Client: My target is a phage tail protein from Citrobacter, possibly a single domain of it: MKDFKYFTSYLPDGDRLLELMQHFYPEQEFQNEIDSRVFGGIQFLQSAAGEDWYLSLIQFEAETVKIQYNESGIVTAMTNDASGLWPFGCSVVELPVSAVPENARADGKWQYHEGVISPVAA

The starting design is a 94-residue minibinder: SEAELEIAKRAKEILEKEGAKPMKEFVKEVASLPGPSLNAFLRMIVIAVYRRFELEKELEKGENVEEVKEQIEETEQLIEVIKKAMNRLAEKNQ

In silico complex, binder last:
Amino acid sequence: MKDFKYFTSYLPDGDRLLELMQHFYPEQEFQNEIDSRVFGGIQFLQSAAGEDWYLSLIQFEAETVKIQYNESGIVTAMTNDASGLWPFGCSVVELPVSAVPENARADGKWQYHEGVISPVAA
Amino acid sequence: SEAELEIAKRAKEILEKEGAKPMKEFVKEVASLPGPSLNAFLRMIVIAVYRRFELEKELEKGENVEEVKEQIEETEQLIEVIKKAMNRLAEKNQ
């Protein structure tokens, strides 16, 4: 189960851009450093550990629920498909469906802490 | 994910056979549909960026300079359309 913590904006260097290109276009072999200006205007996020969001979102299991939560642990989004998330200022964790209460919503009333989704104390 | 790969395959075929302008129109069509994912746009942007890279190498050869410059400009417009779609998704989900 993946848990990517606290994404913020960043500007990838040429090595990171090459990694992205090689991943998303694997049938093409890239040998040269990529000019970052070609990617100008694209937004990028990295986790606190330096994990790029575009590369992180593809590592989740298909059947898990993806939970976006903020610095206070408040659930801000819930989805089966992380590719629709933009977790700026947030973390994203995946959980088995069985670990997510059926009534849990991204409505400010639910929190995530160490594998557990629970109501926020009223 | 299989739908995202199919979209990227169609986009690459359009770019290779018809050029950047028809691919740009295809990207606009994809962006207007409910539920297009960031992964499809990521694949399309990498394909377009690599095309621009190829054209810059071609420009260095000095043959057909005006035609190659026109193709570069069209590919830059394609990249810009894809970037706008990606940024719109980012803003929508923030």
């Amino acid at each position: 189960m993946k848990d990517f913590k606290y994404f913020t904006s960043y500007l990838p260097d040429g090595d990171r851009l090459l990694e992205l290109m090689q991943h998303f276009y694997p049938e093409q072999e890239f040998q040269n450093e990529i000019d970052s200006r070609v990617f100008g205007g694209i937004q990028f996020l990295q986790s606190a550990a330096g994990e790029d969001w575009y590369l992180s979102l593809i590592q989740f299991e298909a059947e898990t629920v993806k939970i976006q939560y903020n610095e206070s642990g408040i659930v801000t989004a819930m989805t089966n498909d992380a590719s629709g998330l933009w977790p700026f200022g947030c973390s994203v964790v995946e959980l088995p469906v069985s670990a997510v209460p059926e009534n849990a919503r991204a409505d400010g009333k639910w929190q995530y802490h160490e594998g557990v989704i629970s109501p926020v104390a009223a | 994910s299989e739908a995202e790969l199919e979209i990227a395959k169609r986009a690459k075929e359009i770019l290779e056979k018809e050029g950047a302008k028809p691919m740009k129109e295809f990207v606009k069509e994809v962006a207007s549909l409910p539920g297009p994912s960031l992964n499809a746009f990521l694949r399309m942007i990498v394909i377009a960026v690599y095309r621009r890279f190829e054209l810059e190498k071609e420009l260095e050869k000095g043959e057909n300079v005006e035609e190659v410059k026109e193709q570069i400009e069209e590919t830059e417009q394609l990249i810009e359309v894809i970037k706008k779609a990606m940024n719109r998704l980012a803003e929508k989900n923030q």

Where do they meet?

Consultant: The target offers a largely hydrophobic surface, including M21, F24, Y25, F30, V38, F39, I42, Y54 and W86, with exposed backbone at loop residues G40 and G41. Binder helix 3 lies against it through L38, L42, I45, V46, V49 and Y50, while helix 4 reaches the glycine loop and the W86 region. All structures and binding effects here are inferred by computation, not measured.

Client: What does N87E do to the starting binder?

Consultant: It is predicted to be strongly deleterious. N87, on helix 4, hydrogen-bonds to the backbone of target G41, and the variant has no reliable binding pose. Glutamate probably fails because it cannot donate that bond. The start remains the working design.

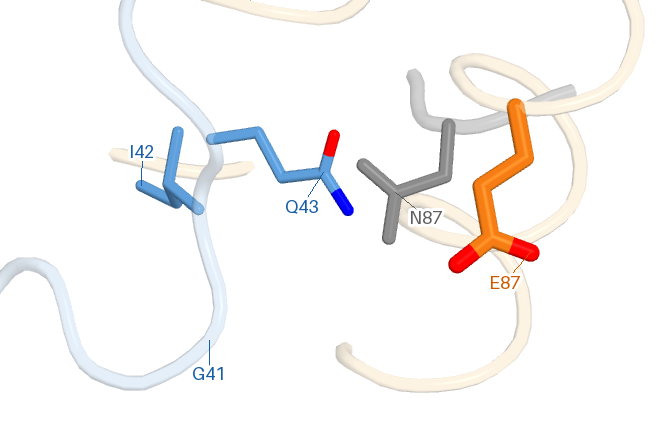
N87E near target G41, I42 and Q43, with the old side chain gray, the new one orange and target residues blue. Here and below, any dashes link polar atoms that lie close in one sampled model; a bond that most other predictions lack is treated as absent in the text.

Client: And L42K/K83Y?

Consultant: That pair is predicted to be severely deleterious, leaving no trustworthy pose. Binder L42 rests against target F24 and Y54, while K83 hydrogen-bonds to the backbone of target V38 and G40. Burying a charge or losing those bonds could each be responsible.

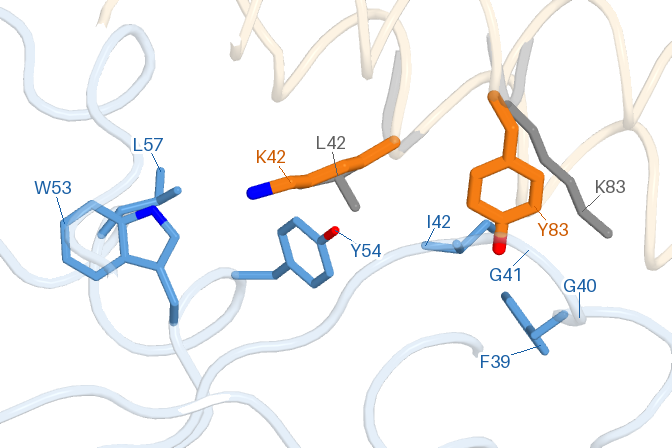
L42K/K83Y overlaid on the earlier pose, near target G40, I42 and Y54.

Client: What about N93R?

Consultant: It is predicted to be neutral, so N93 stays. At the end of helix 4, either side chain bonds to the backbone of target G84. Arginine gives up contact with target L85 at no apparent cost.

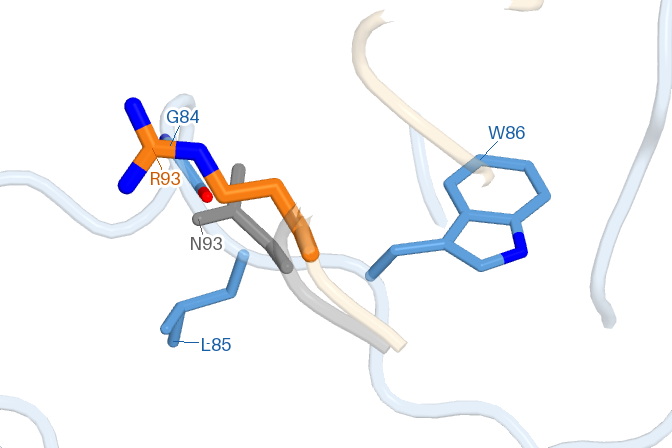
N93R beside target G84, L85 and W86.

Client: How does K83I/M86A fare?

Consultant: It is predicted to be beneficial and becomes the working design. Binder I83 loses lysine's backbone bonds but lies against target G41 and I42. M86 touches target I42 and Y54, whereas alanine only grazes I42. Elsewhere, binder R43 gains a bond to the target F24 backbone, and E4 no longer sits near the like-charged target D81. Less bulk may let the helices settle differently, though neither replacement is tested alone here.

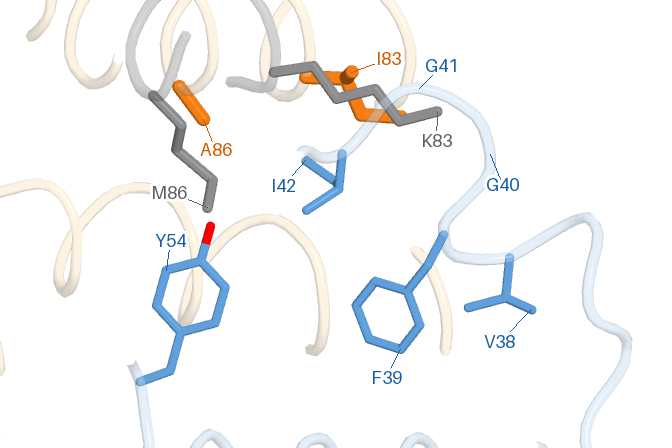
K83I/M86A with target V38 through I42 and Y54.

Client: And E56K/E91K on top of that?

Consultant: The prediction is strongly deleterious, with no dependable pose. Binder E56 forms a salt bridge with target R37, which lysine would be expected to repel. E91 has no steady partner, so E56K is the likelier cause, but the pair cannot prove it.

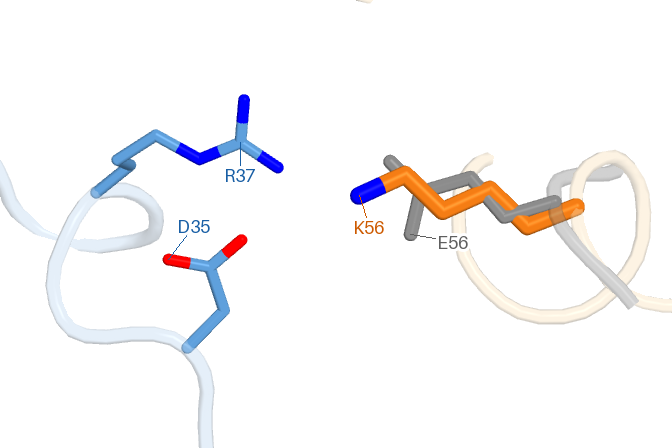
E56K overlaid on the earlier pose, near target D35 and R37.

Client: What happens with I45L/R52K?

Consultant: These helix 3 replacements are predicted to be beneficial together, and both carry forward. Position 45 keeps target I42 but loses F39, and position 52 loses its faint contact with target R37 and V38. Binder R43 gains a bond to the target H23 backbone, but the local contacts don't explain the improvement.

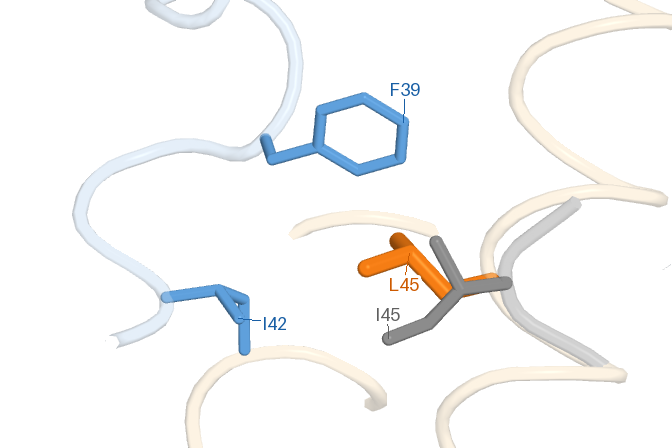
I45L beside target F39 and I42.

Client: How about L42M/I83W?

Consultant: This design is predicted to be strongly deleterious. Binder M42 loses leucine's contact with target F24, and W83 leaves the glycine loop for target Y25. The binder shifts, separating its L38 from target Y54 and its L45 from target I42. Tryptophan may be too large for the original spot, though methionine could contribute.

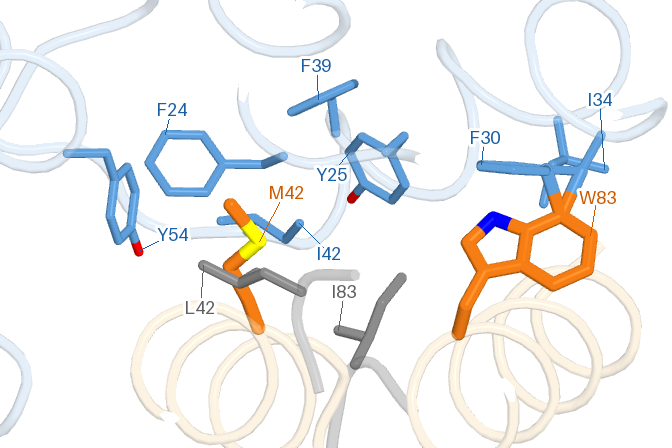
L42M/I83W with target F24, Y25, I42 and Y54.

Client: And L45F?

Consultant: It is predicted to be beneficial and joins the working design. Where leucine touches only target I42, phenylalanine also reaches V38 and F39, so the ring appears to fill this hydrophobic patch more completely.

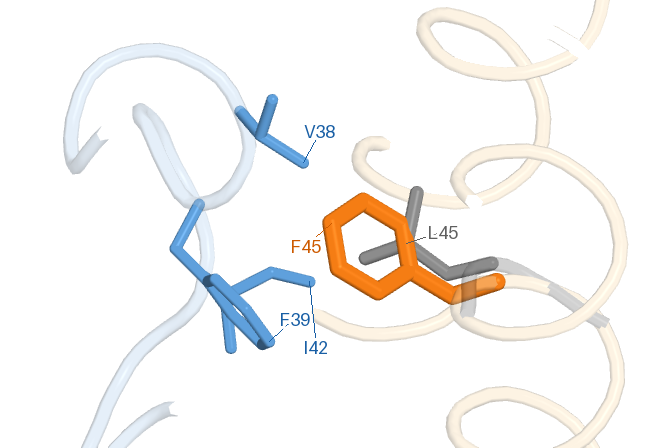
L45F with target V38, F39 and I42.

Client: What does I47L/I83L do?

Consultant: The pair is predicted to be highly deleterious. Binder I47 sits against target Y25, and I83 against target G41 and I42; with leucines, the binder cannot be placed reliably. Side-chain branching may matter, but the contacts don't account for so large a loss.

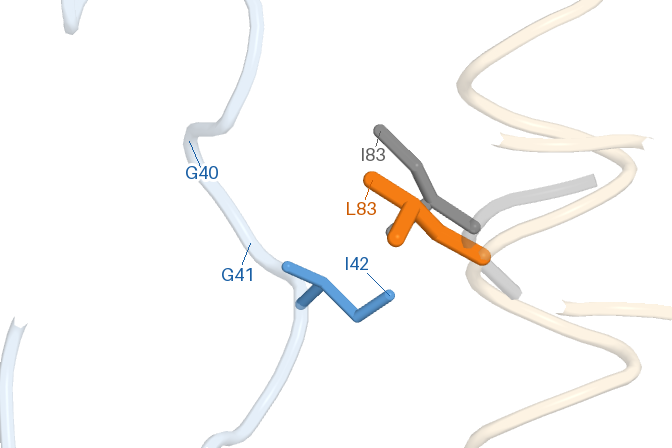
I83L beside target G40, G41 and I42.

Client: And I83K?

Consultant: Returning to lysine is predicted to be beneficial, and the working design adopts it. It keeps contact with target I42 and again bonds to the V38 and G40 backbone, whose carbonyls plausibly suit its ammonium group. Binder S37 also gains contact with target S83. This hints that M86A drives the earlier paired gain, although the background differs.

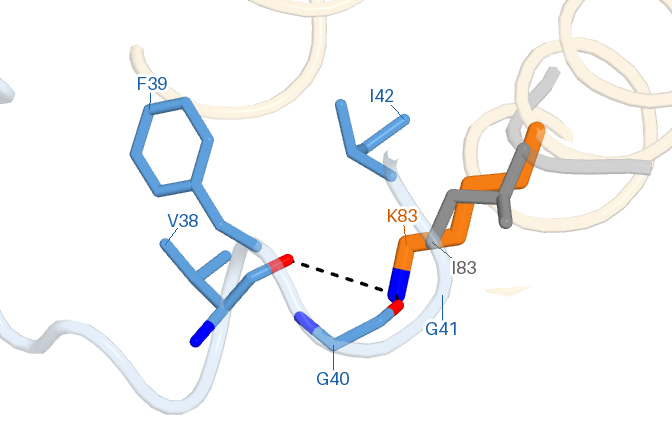
I83K with target V38 through I42.

Client: What about R43M?

Consultant: A strongly deleterious effect is predicted, with no credible pose. Binder R43, on helix 3, leans on target F24 and bonds to the backbone of H23 and F24. Methionine offers a long nonpolar chain but cannot donate those bonds, which probably explains the loss.

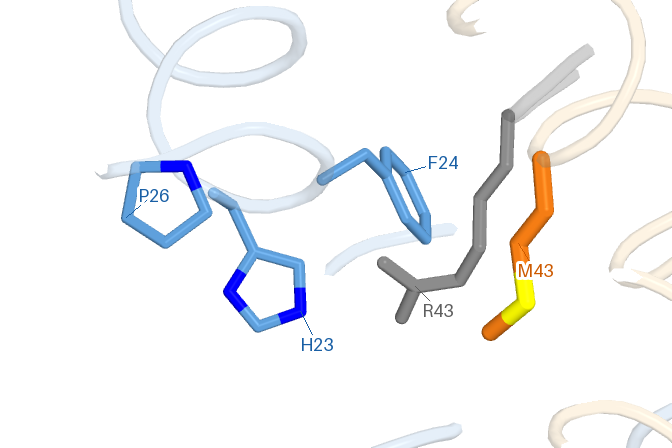
R43M near target H23, F24 and P26.

Client: And R43E?

Consultant: It too is predicted to be strongly deleterious, and its placement is uncertain. Glutamate would present negative charge to backbone carbonyls, so the position seems to need a hydrogen-bond donor rather than just a polar group.

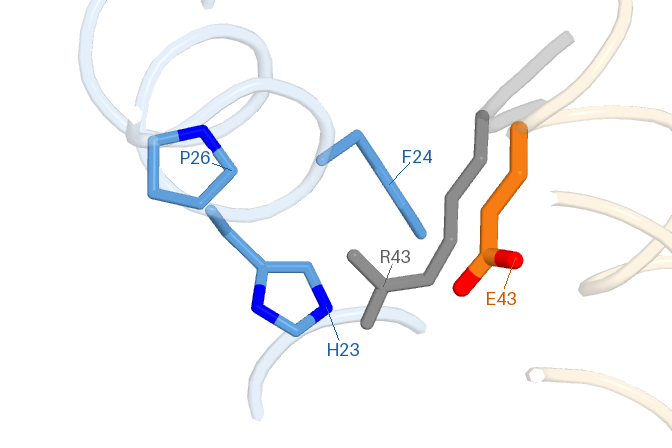
R43E near target H23, F24 and P26.

Client: How does E16V/N39F compare?

Consultant: It is predicted to be severely deleterious. On helix 1, position 16 loses only a glancing contact with target Y25. Binder N39 just brushes the target, whereas phenylalanine presses against target H23, F24 and I58, and binder R43 loses its bond to H23. The ring may disturb that bond, but its effect isn't separated from valine's.

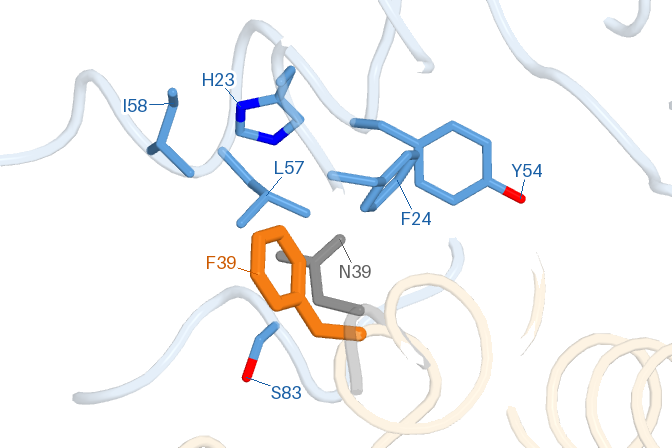
N39F with target H23, F24, Y54, L57 and I58.

Client: What about Y50I?

Consultant: That replacement is predicted to be highly deleterious. Binder Y50, on helix 3, nests among target Y25, Q28 and F30 and hydrogen-bonds to Q28. Isoleucine gives no convincing pose, presumably because a short, branched chain cannot span that surface.

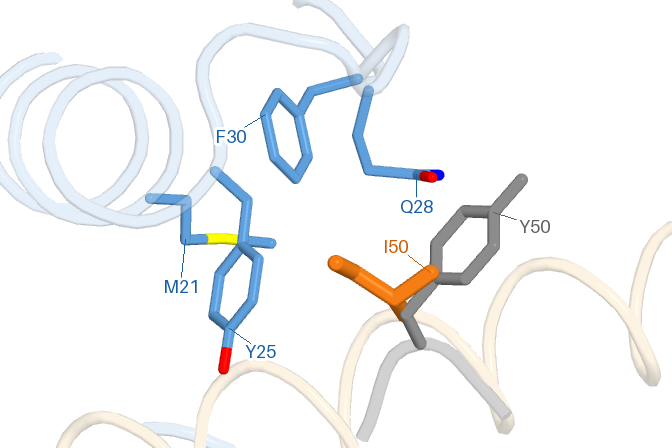
Y50I with target M21, Y25, Q28 and F30.

Client: And Y50F?

Consultant: The prediction is neutral, and Y50 stays. Phenylalanine keeps the same packing partners without the bond to target Q28, suggesting that the ring matters much more than the hydroxyl.

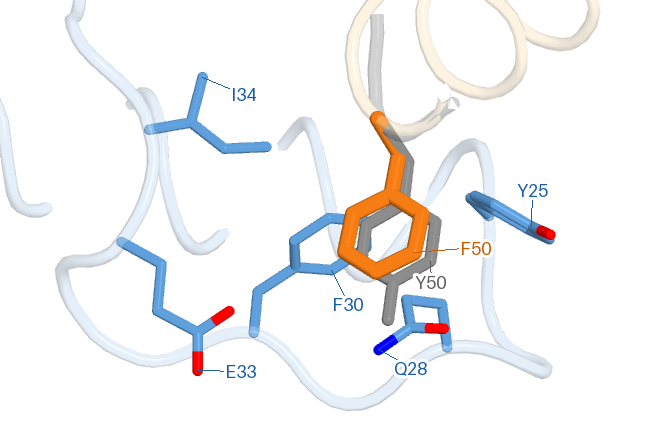
Y50F with target Y25, Q28 and F30.

Client: What comes of L42F/A90T?

Consultant: It is predicted to be strongly deleterious, without a well-defined pose. Binder L42 fits among target F24, I42 and Y54, and A90 lies against target W86. Both replacements add bulk, so either could crowd the interface.

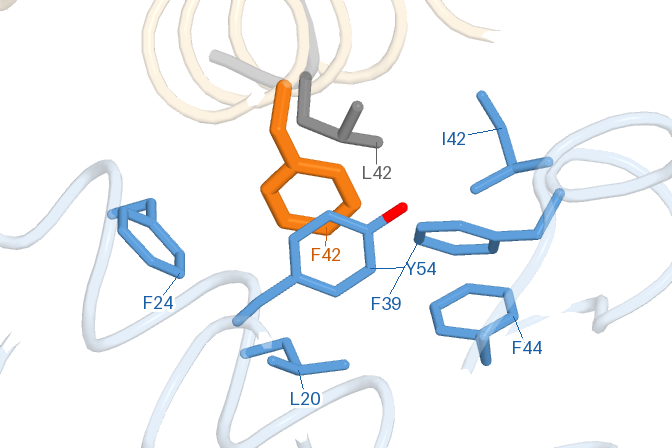
L42F among target F24, F39, I42 and Y54.

Client: And S37M?

Consultant: This one is predicted to be severely deleterious. Binder S37 sits in a loop touching target S83, and methionine leaves the binding arrangement unresolved. There may be too little room for a long side chain.

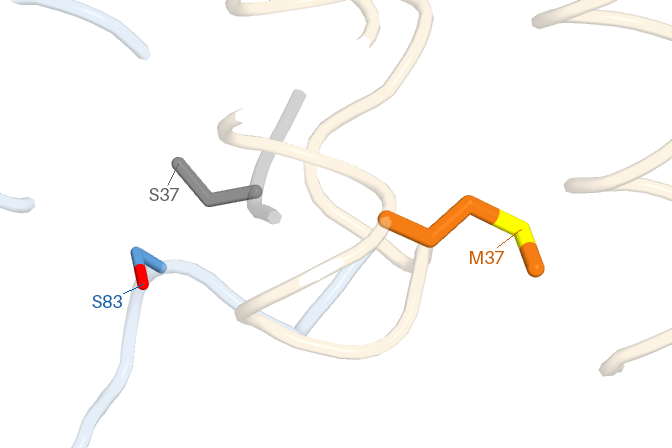
S37M overlaid on the earlier pose, beside target S83.

Client: Which design ranks highest overall?

Consultant: The working design, carrying I45F/R52K/M86A relative to the start, is predicted to bind far better than the start, with a confidently modelled interface. Its sequence is: SEAELEIAKRAKEILEKEGAKPMKEFVKEVASLPGPSLNAFLRMFVIAVYRKFELEKELEKGENVEEVKEQIEETEQLIEVIKKAANRLAEKNQ

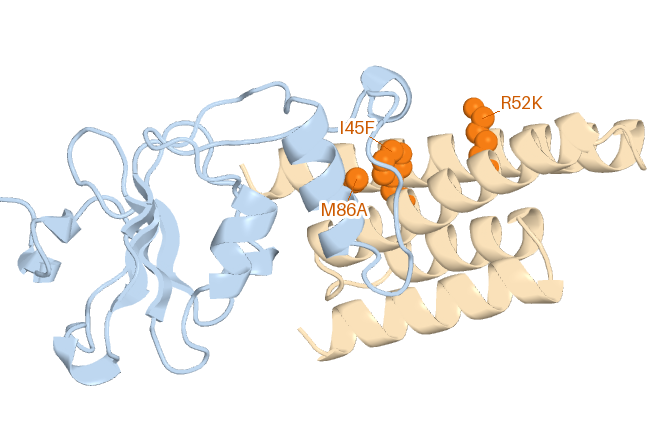
The whole final complex, target pale blue and binder pale orange, with I45F/R52K/M86A as orange spheres.

Client: So what does this target want from a binder?

Consultant: The predictions favor a closely fitted hydrophobic face on helix 3: leucine at 42 among target F24, I42 and Y54, phenylalanine at 45 against target F39 and I42, and an aromatic ring at 50 against target Y25 and F30. Binder L38, V46, I47 and V49 complete that face.

Around it, they favor hydrogen-bond donors aimed at target backbone: binder R43 to H23 and F24, K83 to V38 and G40, and N87 to G41. Binder position 93 accepts asparagine or arginine. Small side chains look preferable at 37 and, on paired evidence only, at 86 and 90.

They disfavor glutamate at binder 43 or 87, methionine at 37 or 43, and losing the ring at 50. The paired designs also suggest avoiding charge or extra bulk at 42, large aromatics at 39 or 83, and a positive charge facing target R37.